Client: A phenylalanine sits on a strand in the middle of this site. The target is the putative regulatory protein Synpcc7942_1027 from Synechococcus elongatus, and the binder is a nanobody.

Target sequence: MAQALLNAGFGNFVAADRLIAIVSPDSAPIRRTVSEARERGQLVDVTCGRRTKAVLIADSGHVILSALQPETIAGRILNSRGDLSGA

Starting nanobody: QLQLVESGGGLVQAGGSMRLSCAASGTISDYLMGWHRQAPGKQRELVARILGGFIDYDDSVKGRFTISRDNTKNTVYLQMNSLKVEDTAVYYCAARPKSRLVYFRNEADYWGQGTQVTVSS

Folding the sequences together gives this model.
Amino acid sequence: MAQALLNAGFGNFVAADRLIAIVSPDSAPIRRTVSEARERGQLVDVTCGRRTKAVLIADSGHVILSALQPETIAGRILNSRGDLSGA
Amino acid sequence: QLQLVESGGGLVQAGGSMRLSCAASGTISDYLMGWHRQAPGKQRELVARILGGFIDYDDSVKGRFTISRDNTKNTVYLQMNSLKVEDTAVYYCAARPKSRLVYFRNEADYWGQGTQVTVSS
């Protein structure tokens, strides 16, 4: 099956089928998750220097930082998986 | 190793058209294929990329350039219309395996040698 690709900001695309969570960076547990991913070499930053607005967690344990709102990313995933307008 | 060979570059007047070809040494269906370009004094930047039905264009070329592929020839094309002097660059074919978690805009695993496109006014 072809893998759906999600623009996570600035033309940096993520394999949507590999994402298990999309969360806000605004809590202490998520900030710790980000810090731990960075220390183990599994942090992927696609914000291009903008403020992080979403934290994407992958099935591999990678953590991806995006400057897109969580709702925007979730909407793109639903559109890629849903029966919308011939998608 | 996937090998990529570009062809079709040359000199063209502004407003003109040109088609680039990229011949791959193997099956391209398992790769995100793309075109990047590097203008004098600038960094290499994405132009267009394709994987199956997924197609992505840089805003600077949207509506003027069309990426396509021919699976029977393992070849990717870039049709460039309404060319501008700003499109002058070395154009590189690029490939990245489709099993990646993240596809960074300007990165690839395999690159061709490049083909020069010069747009004169």

How does the nanobody meet that ring?

Consultant: The structures here are computed, and every effect on binding is estimated from those models, not measured. Numbering runs sequentially along each chain, with no antibody scheme. Your ring is target F13, and binder residues R49, F54 and D56 in CDR2 and Y103 in CDR3 gather around it. F54 and Y103 also rest against target L5, while R49 hydrogen bonds to the backbone of target G11.

In CDR3, L101 and Y103 pair backbone to backbone with target A15 and F13 respectively, and the backbone of R105 bonds to target N12. L101 nestles among target R18, A58, H62 and I64, V102 meets target V44 and I64, and F104 covers target V44 and V46.

Client: What does Y103I do in CDR3?

Consultant: It ranks far lower than the starting design. The tyrosine lies against target L5 and F13, whereas the isoleucine candidate has no reliable bound arrangement. A shorter, beta-branched side chain may be a poor substitute for the flat ring.

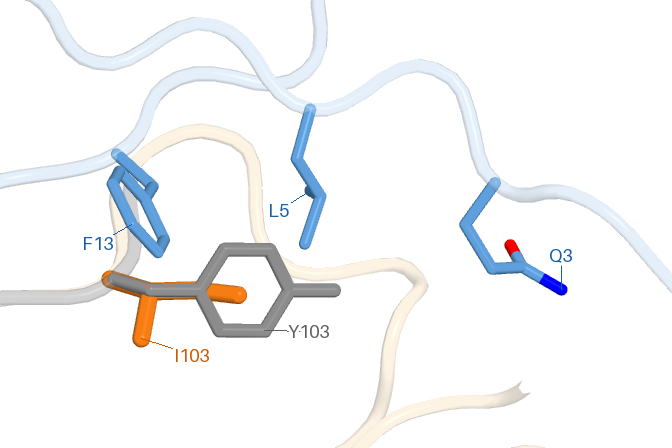
Binder mutation Y103I near target Q3, L5 and F13, with the old side chain gray, the new one orange and target residues blue. In every panel, a dashed line is a polar contact in that particular model; only those that persist from model to model count as bonds in the text.

Client: And next door, F104Y?

Consultant: Predicted affinity is much higher, and this candidate becomes the parent. Tyrosine covers target V44 and V46 just as phenylalanine does, while binder Y103 loses its packing against target F13. The added hydroxyl may suit a partly exposed edge of the valine patch, but the contacts don't explain so large a gain.

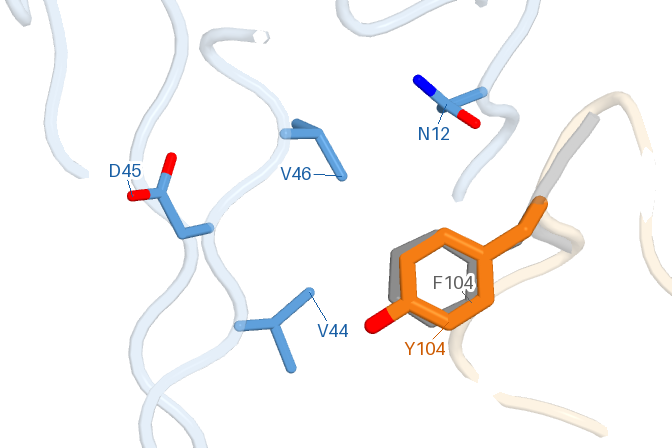
Binder mutation F104Y with target N12, V44, D45 and V46.

Client: How about R100Q together with Y103W, both in CDR3?

Consultant: The pair is predicted to be very damaging. In the parent, R100 only grazes target A15 and R18, while Y103 touches target L5 and pairs with the F13 backbone. The candidate cannot be placed with confidence. I suspect the bulkier tryptophan disturbs that pairing, although neither mutation is isolated.

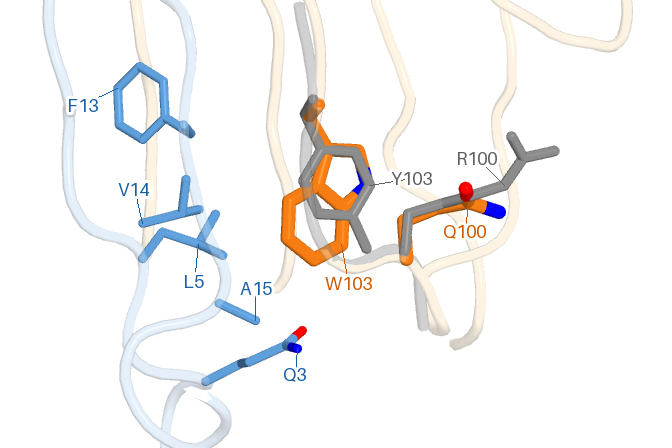
Binder mutations Y103W and R100Q with target Q3, L5, F13, V14 and A15.

Client: Suppose CDR2 loses a ring and CDR3 gains one, with F54V and V102F?

Consultant: That candidate is predicted to bind far worse. The parent's F54 leans on target L5 and F13, and its V102 on target V44, but no convincing complex emerges after the swap. Valine could leave a gap, phenylalanine could crowd its neighbors, or both.

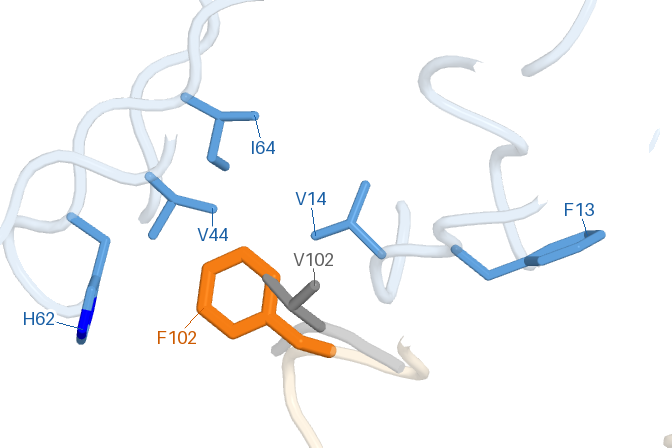
Binder mutation V102F with target F13, V14, V44, H62 and I64.

Client: What about R100L alone?

Consultant: It ranks higher and joins F104Y in the parent. Where arginine merely brushes target A15 and R18, leucine's backbone hydrogen bonds to target Q3. Removing a positive charge near R18 plausibly eases repulsion and lets the loop settle differently.

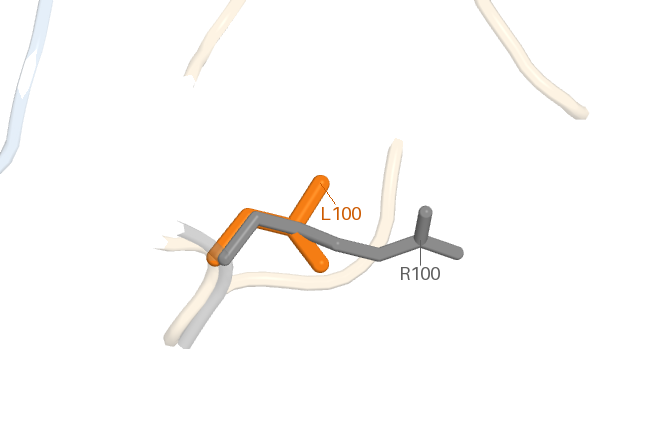
Binder mutation R100L, with no target residue near enough to draw.

Client: Does pairing I28V in CDR1 with G52S in CDR2 matter?

Consultant: The pair is predicted to be tolerated, ranking about level, so the parent stays. Neither position keeps a steady contact with the target before or after, which probably explains the indifference. Binder V102 and Y104 lose their packing against target V44 at no evident net cost.

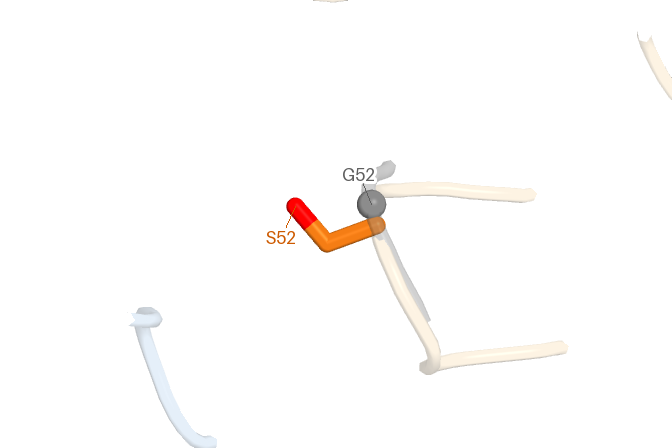
Binder mutation G52S, with no target residue within drawing range.

Client: L51I only moves a branch point in CDR2. How does it fare?

Consultant: Predicted affinity is far lower. Leucine makes only glancing contact with target Q3 and L5, yet the isoleucine candidate has no trustworthy placement. Branching beside the backbone might alter the loop's shape, but such light contacts don't account for the drop.

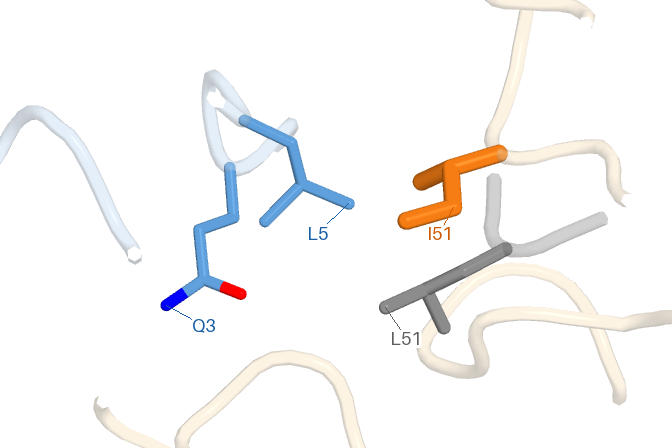
Binder mutation L51I with target Q3 and L5.

Client: And S99D with A108S, both in CDR3?

Consultant: This candidate is predicted to bind better, and both mutations enter the parent. Serine 99 skims target Q3 and R18, and aspartate skims target M1 and R18. Binder position 108 has no lasting contact either way. A negative charge near R18 is an attractive explanation, though this pair alone cannot assign the credit.

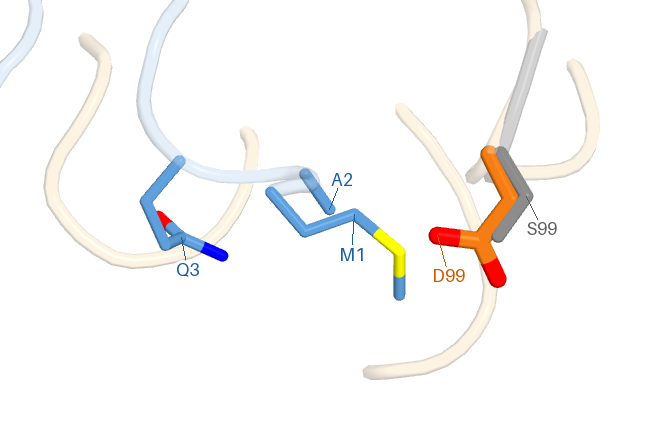
Binder mutation S99D with target M1, A2 and Q3.

Client: What comes of G52T plus L100I?

Consultant: Predicted affinity is essentially unchanged, and neither is kept. Threonine just reaches target A2, where glycine has no steady contact. In this parent L100 only brushes target A15 and R18, while isoleucine's backbone bonds to target Q3. Binder V102 gains packing with target V14 and binder R49 loses it with target F13, so the changes may offset each other.

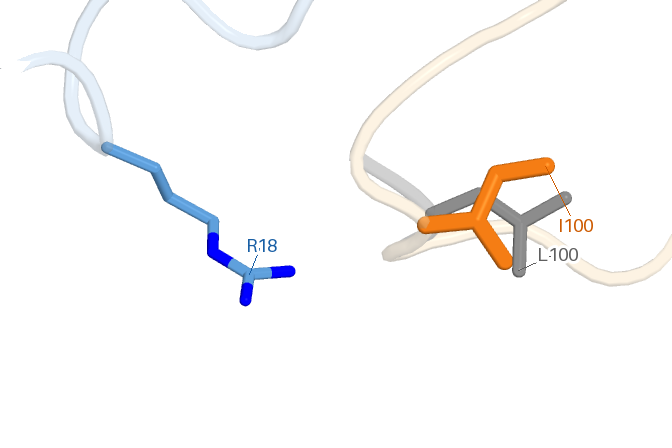
Binder mutation L100I with target R18.

Client: What if position 51 turns polar, with L51Q?

Consultant: It ranks lower than the parent. Glutamine forms a hydrogen bond to target Q3, replacing leucine's faint contacts with Q3 and L5. An amide must shed water to make such a bond, and here the exchange may not pay.

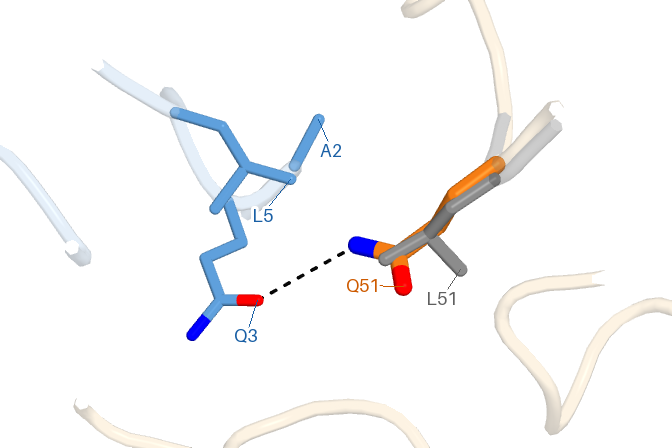
Binder mutation L51Q with target A2, Q3 and L5.

Client: Y104S keeps a hydroxyl but drops the ring. What happens?

Consultant: It is predicted to be severely damaging. Tyrosine lies across target V44 and V46, whereas serine hardly reaches target N12. Elsewhere, binder V102 gains packing with target I64 and binder R49 loses it with target F13. I infer that the valines need the ring's broad nonpolar face, which a hydroxyl alone cannot replace.

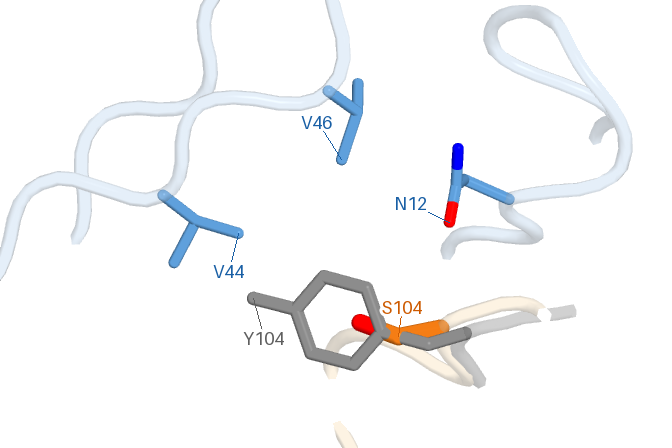
Binder mutation Y104S with target N12, V44 and V46.

Client: What about D99S, restoring the original serine while S108 stays?

Consultant: The reversal is predicted to bind worse. Light contacts shift from target M1 and R18 back to Q3 and R18. New packing by binder F54 against target G86, and by binder V102 against target V14, doesn't compensate. This isolates aspartate as useful and fits a charge attraction, which can act without close contact.

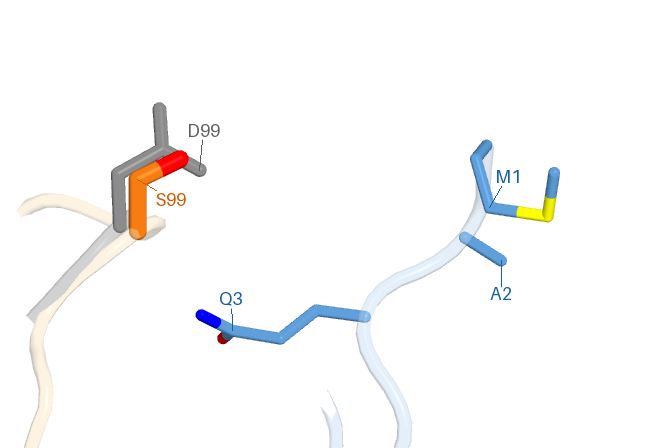
Binder mutation D99S with target M1, A2 and Q3.

Client: Farther along CDR3, how does R105H do?

Consultant: It ranks much lower. Histidine keeps arginine's packing against target G11 and its backbone bond to target N12, adding hydrogen bonds to N12 and the backbone of target F10. Binder L51 and G53 also pick up target A87 and S85 respectively. Those gains don't explain the fall, which may reflect the loss of arginine's charge or reach.

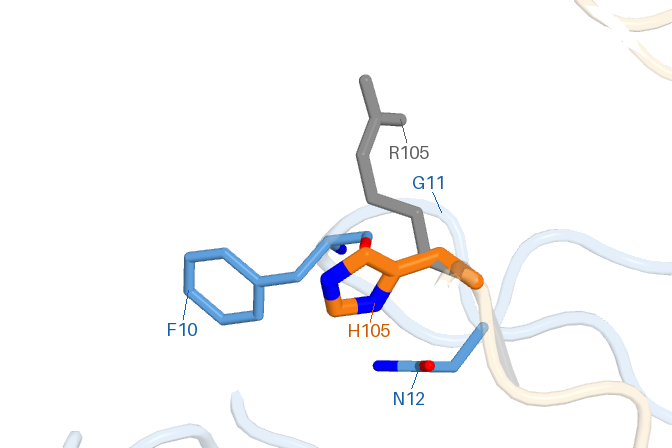
Binder mutation R105H with target F10, G11 and N12.

Client: And a larger ring there, R105Y?

Consultant: Predicted affinity is lower than the parent's, though the loss is milder than with histidine. Tyrosine preserves both the contact with target G11 and the backbone bond to target N12. Since both rings keep those contacts and still fall short, a flexible, positive side chain seems to suit this position.

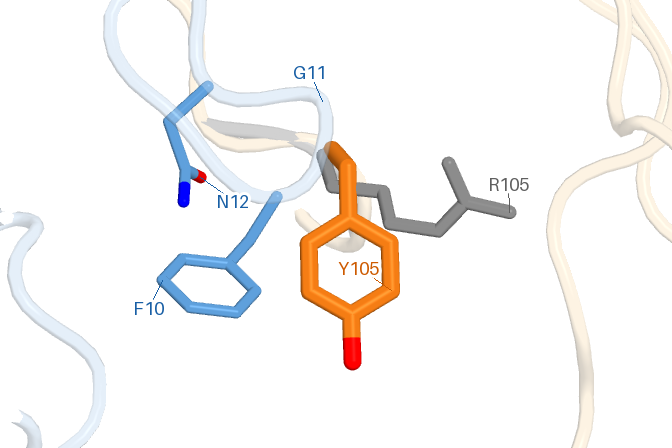
Binder mutation R105Y with target F10, G11 and N12.

Client: Back in CDR2, what does F54S do?

Consultant: It is predicted to be damaging. Phenylalanine presses against target L5 and F13, but serine scarcely touches L5, and binder R49 loses its packing with F13 too. Binder L51, I55 and D99 gain contacts with target L5, A87 and Q3 respectively, apparently too little to replace the ring's hydrophobic surface.

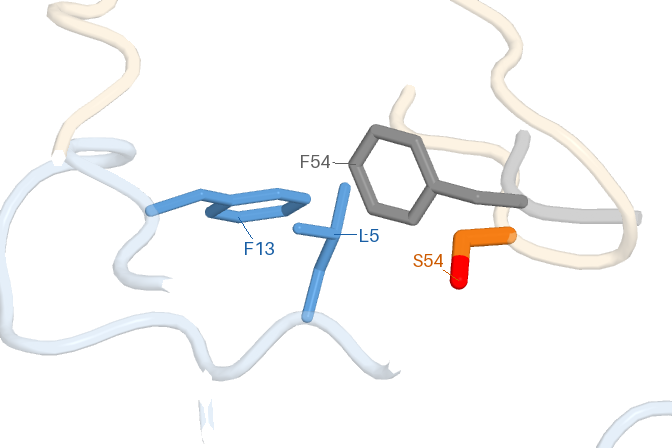
Binder mutation F54S with target L5 and F13.

Client: How does L51I fare now that the parent carries D99 and S108?

Consultant: It ranks lower here too, though less sharply. Isoleucine settles against target L5 and F13, where leucine only grazes Q3 and L5, but binder F54 loses its hold on L5. In this background, isoleucine may be competing with a better placed neighbor.

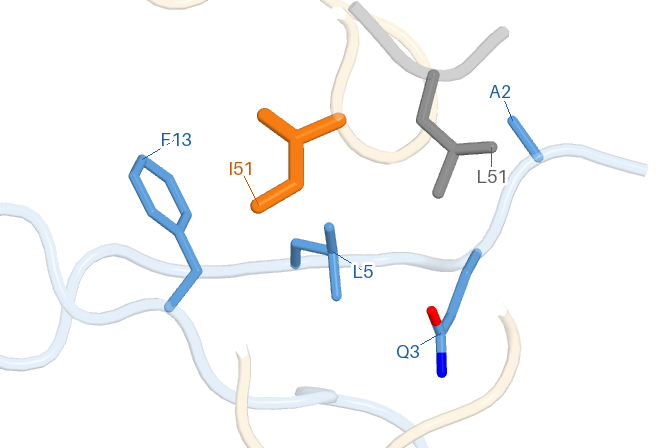
Binder mutation L51I with target A2, Q3, L5 and F13.

Client: Which design comes out best overall?

Consultant: The parent carrying S99D, R100L, F104Y and A108S, all in CDR3. It ranks far higher than the start, and its interface is predicted with confidence.

Final nanobody: QLQLVESGGGLVQAGGSMRLSCAASGTISDYLMGWHRQAPGKQRELVARILGGFIDYDDSVKGRFTISRDNTKNTVYLQMNSLKVEDTAVYYCAARPKDLLVYYRNESDYWGQGTQVTVSS

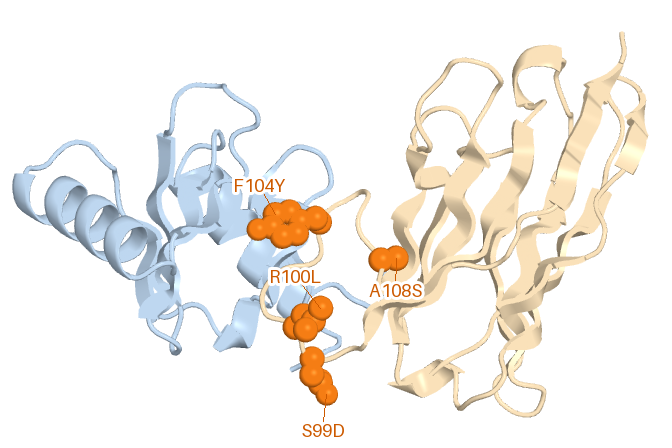
The whole final complex, with the target pale blue, the binder pale orange and side chains that differ from the start as orange spheres.

Client: So what does this target want from a binder?

Consultant: The predictions favor a CDR3 whose backbone bonds along target N12, F13 and A15, with nonpolar side chains covering the surface alongside. Binder L101 sits among target R18, A58, H62 and I64, and V102 against target V44, though neither is varied alone. Tyrosine is favored at binder 103, beside target L5, and at 104, over target V44 and V46. Arginine is preferred at binder 105. In CDR2, phenylalanine at 54 covers target L5 and F13, with the unvaried R49 and D56 also flanking F13. At the rim near target R18, the models prefer aspartate at binder 99 and an uncharged leucine or isoleucine at 100.

They disfavor removing the rings at binder 54, 103 or 104, putting histidine or tyrosine at 105, and replacing L51 with isoleucine or glutamine. Extra bulk at 102 or 103 is suspect, though seen only in paired mutations. Avoid judging by added hydrogen bonds alone, since a candidate can gain them and still be predicted to bind worse.